Biochemist: The target is the siderophore-interacting protein from Myroides: MISTLPKWVSSLFGNALRPNMKIVEIIYLSTAIKQIRFKGDISKWNFQAGYANVIRINDTDFRNYSVAAYNLEESTFDMIFTLHGNGVGSDLIASLQVGDELFISLPRGKKLYESFVEQQLFFGDETSLGLACFLLPLFKENKQRFHFYFELNASNEEVPQRLGLENFTIVPKNNAYKEPTWMVNLSLFEDPNWVNANFILTGNVNSVQQIRKTLKAKKGGKICFQGYWLEGKKGL

The starting binder is a minibinder: SKFADVRRLAEEEALTKEELSAEVNDLYRLAILGGEEEERQTVAIPKIVIAKGQMSEEELLQNYFNVIYEMNAERGVVQ

The predicted pose of the binder on its target:
């Protein structure tokens, strides 16, 4: 996985990599979950569910983060960060204060949303909370039925409620891949219409892979997926 | 070589912006997968493109990040 800027990139694009966004609000949703509102020129940005932005961490490192919300009229956007305390990205985010400036790229990536599907089922962890917040108003505007499953540490169990998320179930961390029968036995499979649902799978790569395997074995569901992190890999 | 061909076409302004963007993306992939020589050759071409006003520094940087994201997404992990 590539998460560093070679010297030739940083030298060539030094002006373009300069800070372009200012922090205007910070909220701690738990000791490990930090929400930041950024302000700057986003007038030409195309926000889509599942897109991510590059944040320059330091001279040599960058990381990708998901957008939780945006407001074109106010020229702001929000991101939700997990402070795992283990890496240059987490360290930078933990140190940020209102008034700090940083470089954030425009959003790009894979769209993780099927707007024409009535039932939406989301699986993720702390790193997925931003995308969940981005999706909620879309589900409601489109009159979709939805449910979120979050693999969260116990210390973060109140975070979805504090974010205003709805229709969610909290499960133990990494449960999907460590307890493979958990996914198979979910009550959602008792409604035979589940085979037509759209499944949005993000967060830990192993959890995403196990859920995809389960859905394939049960022969149902449309799948939108993106792994965000994996144990032993750089990032976040 | 690919670098020499793209350099010549950029100097001549013989490519549309879309074609130039695609060629630059291909060179970025070569530099990312290659070594110091590929990096050195790649650096010269964005400098020409900027000097000719064909693409901005910001656009070329965004192309770089897009290539990185696509390469990481092909491996199933984007951070």
């Amino acid at each position: 996985m590539i998460s560093t800027l070679p010297k030739w990139v940083s030298s060539l694009f030094g002006n373009a990599l300069r800070p372009n966004m200012k922090i205007v609000e910070i909220i701690y949703l738990s000791t490990a979950i930090k929400q930041i509102r950024f302000k700057g020129d986003i007038s030409k940005w195309n926000f889509q569910a599942g897109y991510a932005n590059v944040i320059r961490i330091n001279d040599t490192d960058f990381r990708n983060y998901s957008v939780a919300a945006y407001n074109l009229e106010e020229s702001t956007f929000d991101m939700i960060f997990t402070l795992h305390g283990n890496g240059v990205g987490s360290d930078l985010i933990a140190s940020l204060q209102v008034g700090d400036e940083l470089f954030i790229s425009l959003p790009r990536g894979k769209k993780l949303y099927e707007s024409f599907v009535e039932q939406q089922l989301f699986f993720g962890d702390e790193t997925s909370l931003g995308l969940a917040c981005f999706l909620l108003p879309l589900f409601k505007e489109n009159k979709q039925r939805f449910h979120f499953y979050f693999e969260l540490n116990a210390s973060n169990e109140e975070v979805p409620q504090r974010l205003g998320l709805e229709n969610f179930t909290i499960v133990p961390k990494n449960n999907a891949y460590k307890e493979p029968t958990w996914m198979v036995n979910l009550s959602l499979f008792e409604d035979p219409n589940w085979v037509n649902a759209n499944f949005i799978l993000t967060g830990n790569v192993n959890s995403v892979q196990q859920i995809r395997k389960t859905l394939k074995a049960k022969k149902g569901g449309k799948i939108c997926f993106q792994g965000y992190w994996l144990e032993g890999k750089k990032g976040l | 070589s690919k670098f020499a061909d793209v350099r010549r076409l950029a100097e001549e302004e013989a490519l549309t912006k879309e074609e130039l963007s695609a060629e630059v993306n291909d060179l970025y992939r070569l530099a990312i997968l290659g070594g110091e020589e590929e990096e050195r050759q790649t650096v010269a071409i964005p400098k020409i493109v900027i000097a000719k006003g064909q693409m901005s520094e910001e656009e070329l940087l965004q192309n770089y990040f897009n290539v990185i994201y696509e390469m990481n997404a092909e491996r199933g992990v984007v951070q």

All structures and binding effects discussed here are computed rather than measured.

The first design changes the binder's fourth helix, with E to K at position 58 and F to Y at position 65. How does it fare?

Structural biologist: It ranks far lower than the start, which remains the working design. E58 lies against target A16, and F65 sits among the target's hydrophobic L5, L17, V54, F62 and F103. The new complex cannot be modelled confidently. A buried hydroxyl or the reversed charge could be responsible, but the edits are not separated.

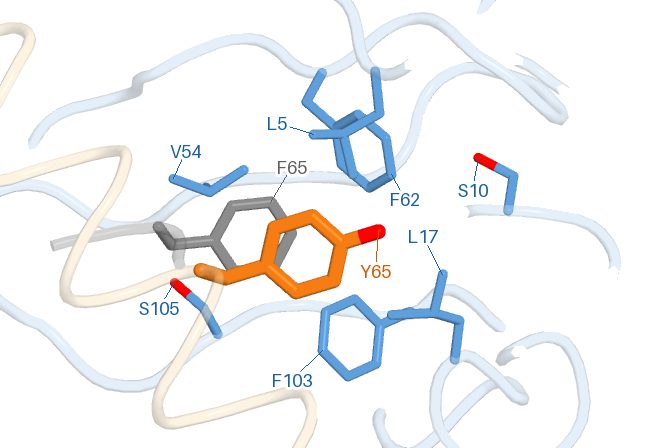
F to Y at binder position 65 near target L5, L17, V54, F62 and F103, with the old side chain gray, the new one orange and target residues blue. Here and below, any dashes link polar atoms that lie close in one sampled model; the description keeps to bonds found in a majority of the models.

Biochemist: What about Y to Q at position 64, on the same helix?

Structural biologist: The modelled interaction gets much weaker, so the edit is dropped. Y64 rests against target W8 and V9, whereas glutamine touches L5 instead, and nearby contacts rearrange. A polar amide is probably a poor substitute for a ring against these nonpolar side chains.

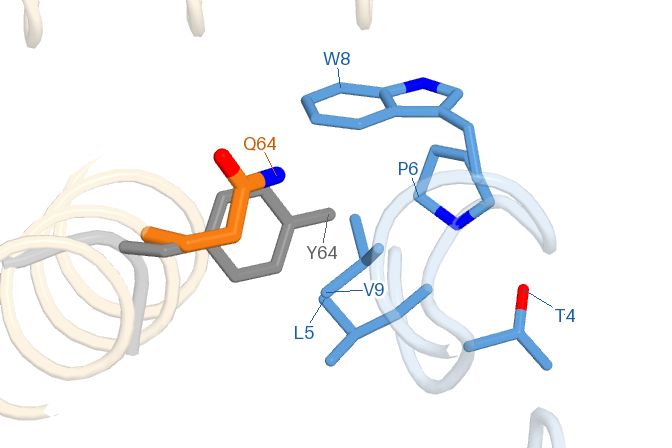
Y to Q at binder position 64, with target L5, P6, W8 and V9.

Biochemist: And E to M at position 39 with P to L at position 46, both in the third helix?

Structural biologist: This is expected to be a stronger binder and becomes the working design. Position 39 still meets target W8 and position 46 still meets L12, although binder T42 leaves W8 and E57 leaves A16. Methionine offers the tryptophan an uncharged, greasy surface, and replacing proline may steady the helix. Either or both could account for the gain.

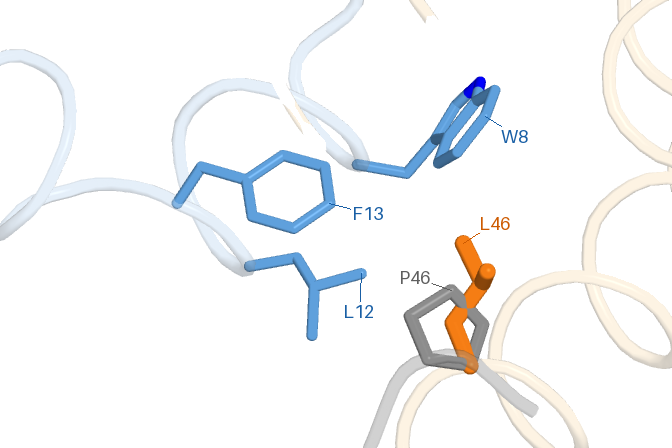
P to L at binder position 46, with target W8, L12 and F13.

Biochemist: What does A to V at position 31 do in the second helix?

Structural biologist: It is expected to enhance affinity and is carried forward. Both residues touch target W8, but valine's extra methyl groups probably fill the space beside the ring better. Binder L46 now reaches W8 too, while N66 lies against target R108 and Y69 against N64.

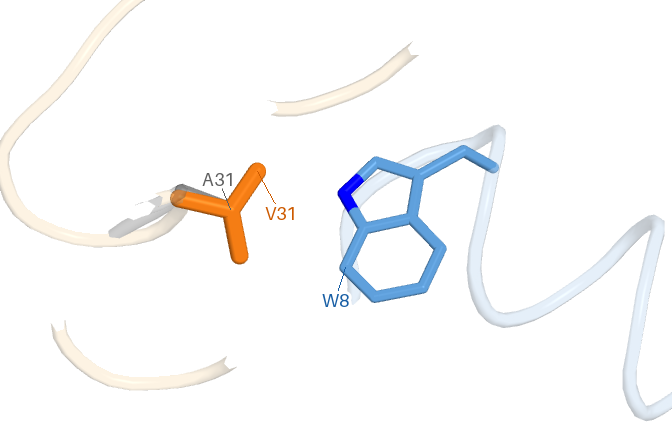
A to V at binder position 31, with target W8.

Biochemist: Next come K to I at position 47, in the third helix, and V to M at position 78, in the tail.

Structural biologist: The ranking is essentially unchanged, and the working design stays. K47 leans on target L12, which isoleucine only grazes. Methionine keeps V78's contact with target Q226 but loses Y228 and the backbone hydrogen bonds to N64 and G227. That suggests the tail's exact placement is not critical.

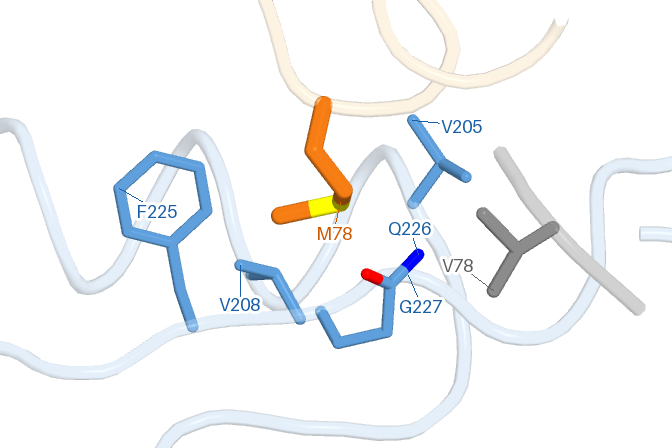
V to M at binder position 78, with the old binder overlaid on the new pose near target V205, Q226 and G227.

Biochemist: How about L to A at position 60, in the fourth helix?

Structural biologist: Predicted affinity holds about level, so leucine stays. Alanine still touches target F13, though binder L46 slips off W8. Leucine's bulk seems unnecessary here.

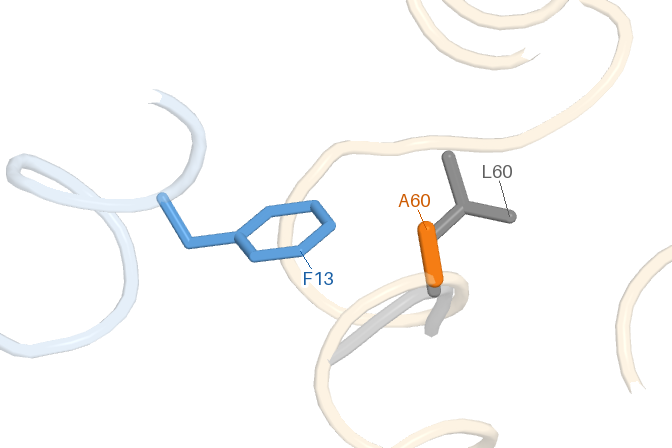
L to A at binder position 60, with target F13.

Biochemist: And L to Y at position 60 with N to V at position 72, further along that helix?

Structural biologist: The pair is computed to be strongly unfavorable and is discarded. Tyrosine keeps the contact with target F13, which binder I50 now also touches. N72 lies against target M1 and I2 and hydrogen-bonds to the I2 backbone, while valine finds no stable partner. Binder L61 also loses target F103. The larger ring might disturb the fit, or the branched valine might strain the helix, but neither edit can be singled out.

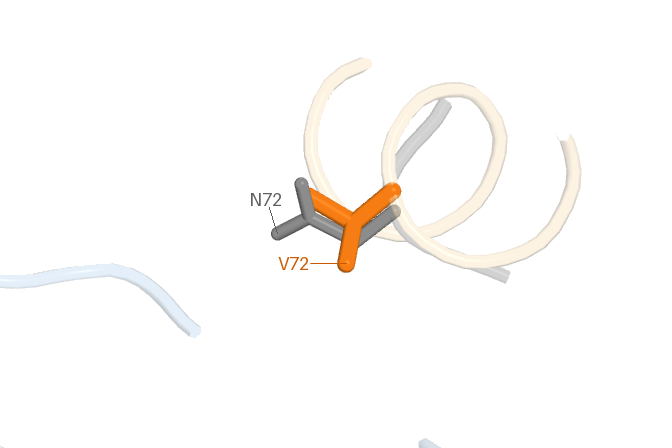
N to V at binder position 72, with the old binder overlaid on the new pose and no target residue close enough to be drawn.

Biochemist: What happens with E to S at position 58 and N to S at position 72?

Structural biologist: The modelled interaction is about as strong as before, and neither edit is kept. S58 only brushes target A16 and lacks the salt bridge that E58 makes with R18 in the working design. S72 just skims target I2, without the hydrogen bond. Both polar links look dispensable, so their loss alone is unlikely to explain the earlier drops involving these positions.

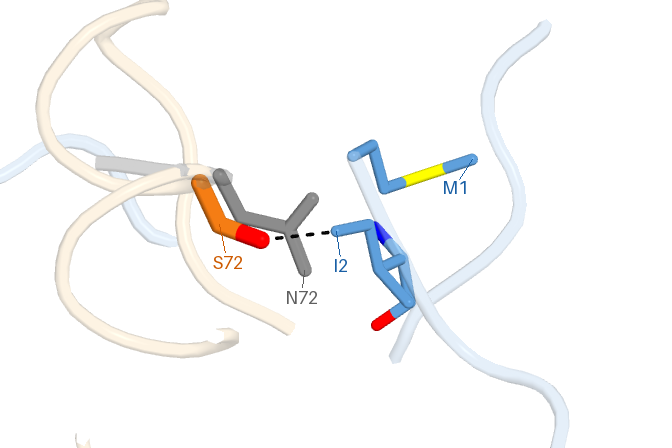
N to S at binder position 72, with target M1 and I2.

Biochemist: What about Q to L at position 79, the binder's last residue?

Structural biologist: It ranks about the same, so glutamine remains. Q79 touches target N64 and Y228 and hydrogen-bonds to S66 and the Y228 backbone. Leucine gives these up for glancing contacts with target M1, K234 and G235. Again, the tail appears able to shift at little cost.

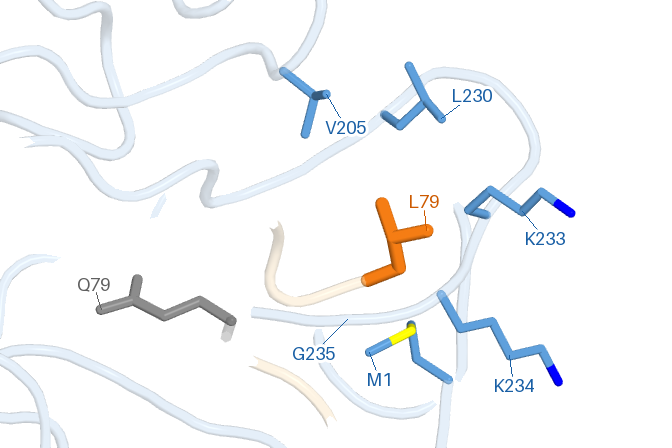
Q to L at binder position 79, with the old binder overlaid on the new pose near target M1, K234 and G235.

Biochemist: Back in the third helix, how does M to F at position 39 do?

Structural biologist: It is expected to reduce affinity, and methionine is retained. Both side chains touch target W8, so the contacts do not explain the difference. Possibly a flexible chain adapts to the tryptophan better than a rigid ring does.

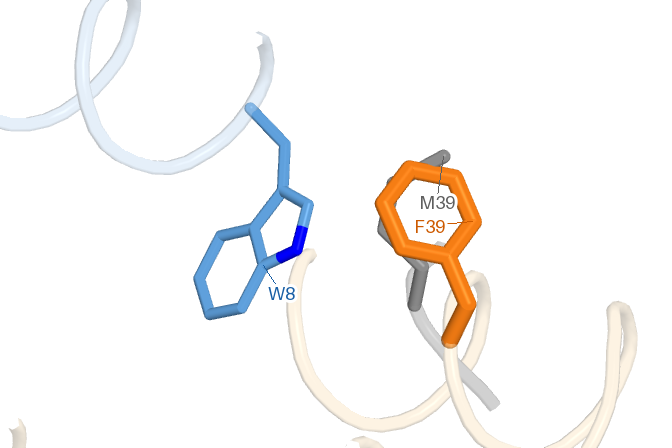
M to F at binder position 39, with target W8.

Biochemist: And L to I at position 46?

Structural biologist: The computed effect is neutral, leaving the working design as it is. Leucine touches target W8 and L12, while isoleucine touches L12 and F13. One hydrophobic partner replaces another, apparently in an even trade.

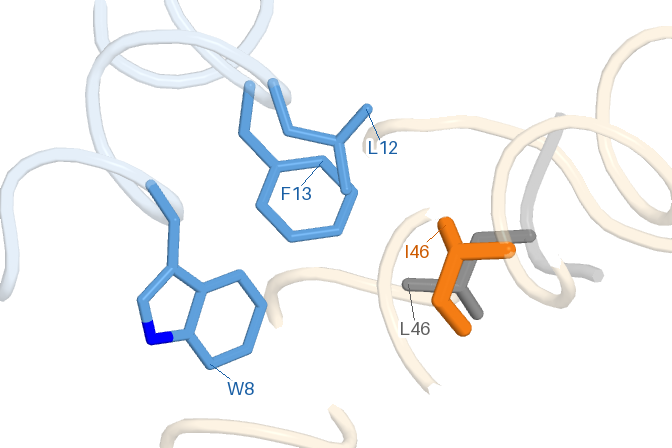
L to I at binder position 46, with target W8, L12 and F13.

Biochemist: What does Y to A at position 69 do in the fourth helix?

Structural biologist: Expected affinity hardly moves, and the edit is not adopted. Y69 lies against target N64 and G109, whereas alanine touches R108. Some other contacts go, including binder F65 with target L17. The ring seems to add little on this more polar surface.

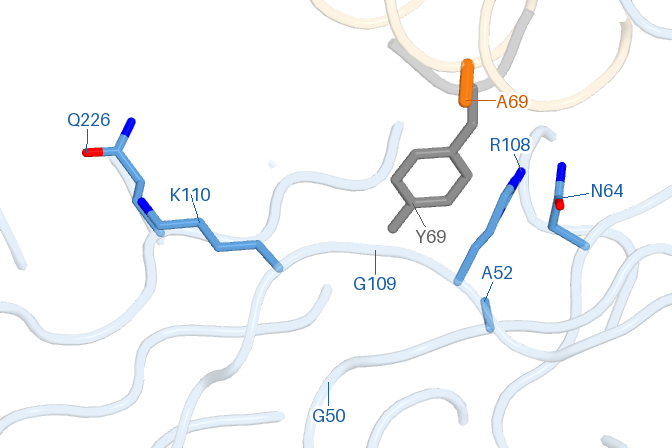
Y to A at binder position 69, with target N64, R108 and G109.

Biochemist: How about Y to L at position 64?

Structural biologist: That design is expected to be a weaker binder, so tyrosine stays. Leucine keeps target V9 but loses W8. Binder Y28 also comes off W8, while L61 loses target F103 and F65 loses L5. Since glutamine misses W8 too, hydrophobicity alone seems insufficient, and tyrosine's broad ring is probably what spans W8 and V9.

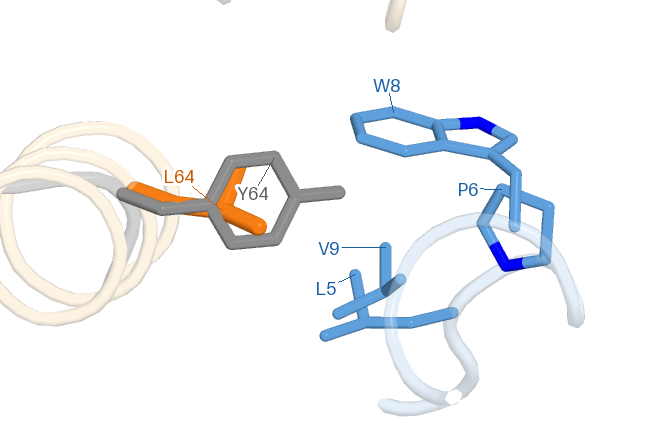
Y to L at binder position 64, with target L5, P6, W8 and V9.

Biochemist: And V to I at position 77, in the tail?

Structural biologist: No clear change in affinity is predicted, and valine stays. Both residues touch target V205, with isoleucine exchanging W229 for M1 and L230. This spot seems to accept either branched side chain.

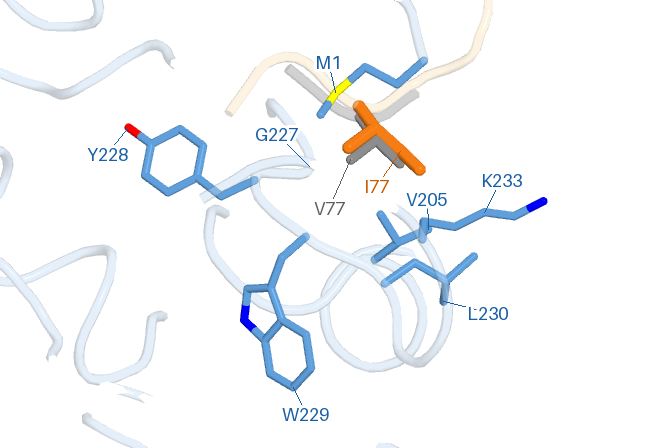
V to I at binder position 77, with target M1, V205, W229 and L230.

Biochemist: What about E to D at position 57 with F to H at position 65, in the fourth helix?

Structural biologist: The modelled interaction gets weaker, and both edits are dropped. Aspartate keeps target F13 and adds A16. Histidine retains target V54 and F103 and its backbone hydrogen-bonds to R108, but it loses L5, L17 and F62. A smaller, more polar ring plausibly suits this hydrophobic pocket less well, although position 65 is never edited alone.

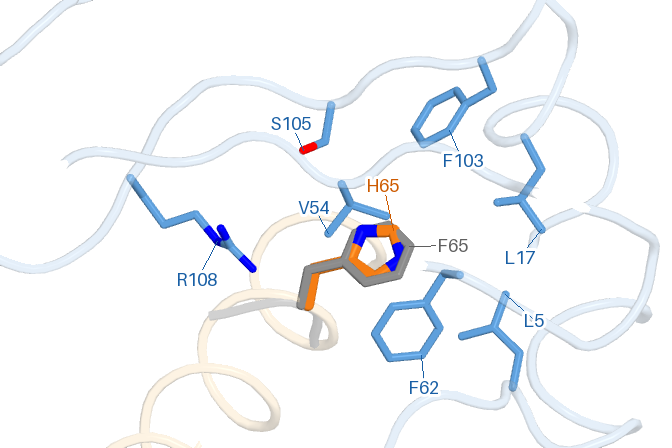
F to H at binder position 65, with target L5, L17, V54, F62, F103 and R108.

Biochemist: Which design comes out best overall?

Structural biologist: The one carrying A to V at position 31, E to M at position 39 and P to L at position 46. It ranks far higher than the start, and its interface is predicted with confidence.

Its sequence is: SKFADVRRLAEEEALTKEELSAEVNDLYRLVILGGEEEMRQTVAILKIVIAKGQMSEEELLQNYFNVIYEMNAERGVVQ

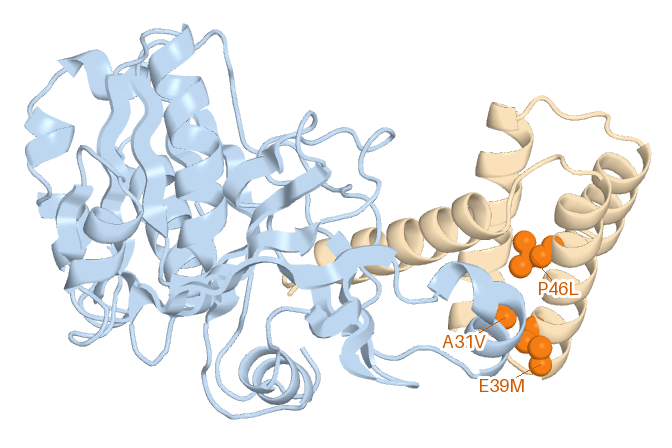
The whole final complex, with the target pale blue, the binder pale orange and side chains that differ from the start as orange spheres.

Biochemist: So what does this target want from a binder?

Structural biologist: The predictions favor close nonpolar cover for the target's W8, V9 and L12. On the binder, that means valine at 31, methionine rather than phenylalanine at 39, leucine or isoleucine at 46, and tyrosine at 64, with Y28 and V43 also lining W8. Binder F65 fills the pocket around target L17, V54, F62 and F103, with L61 beside it, though the case for phenylalanine rests on paired edits.

There is more freedom in the tail, and the models tolerate alanine at 60 or 69 and serines at 58 and 72. They argue against glutamine or leucine at 64, and suggest caution with more polar rings at 65 and with combining tyrosine at 60 and valine at 72. The predicted gains come from making existing contacts with the target's W8 and L12 more hydrophobic.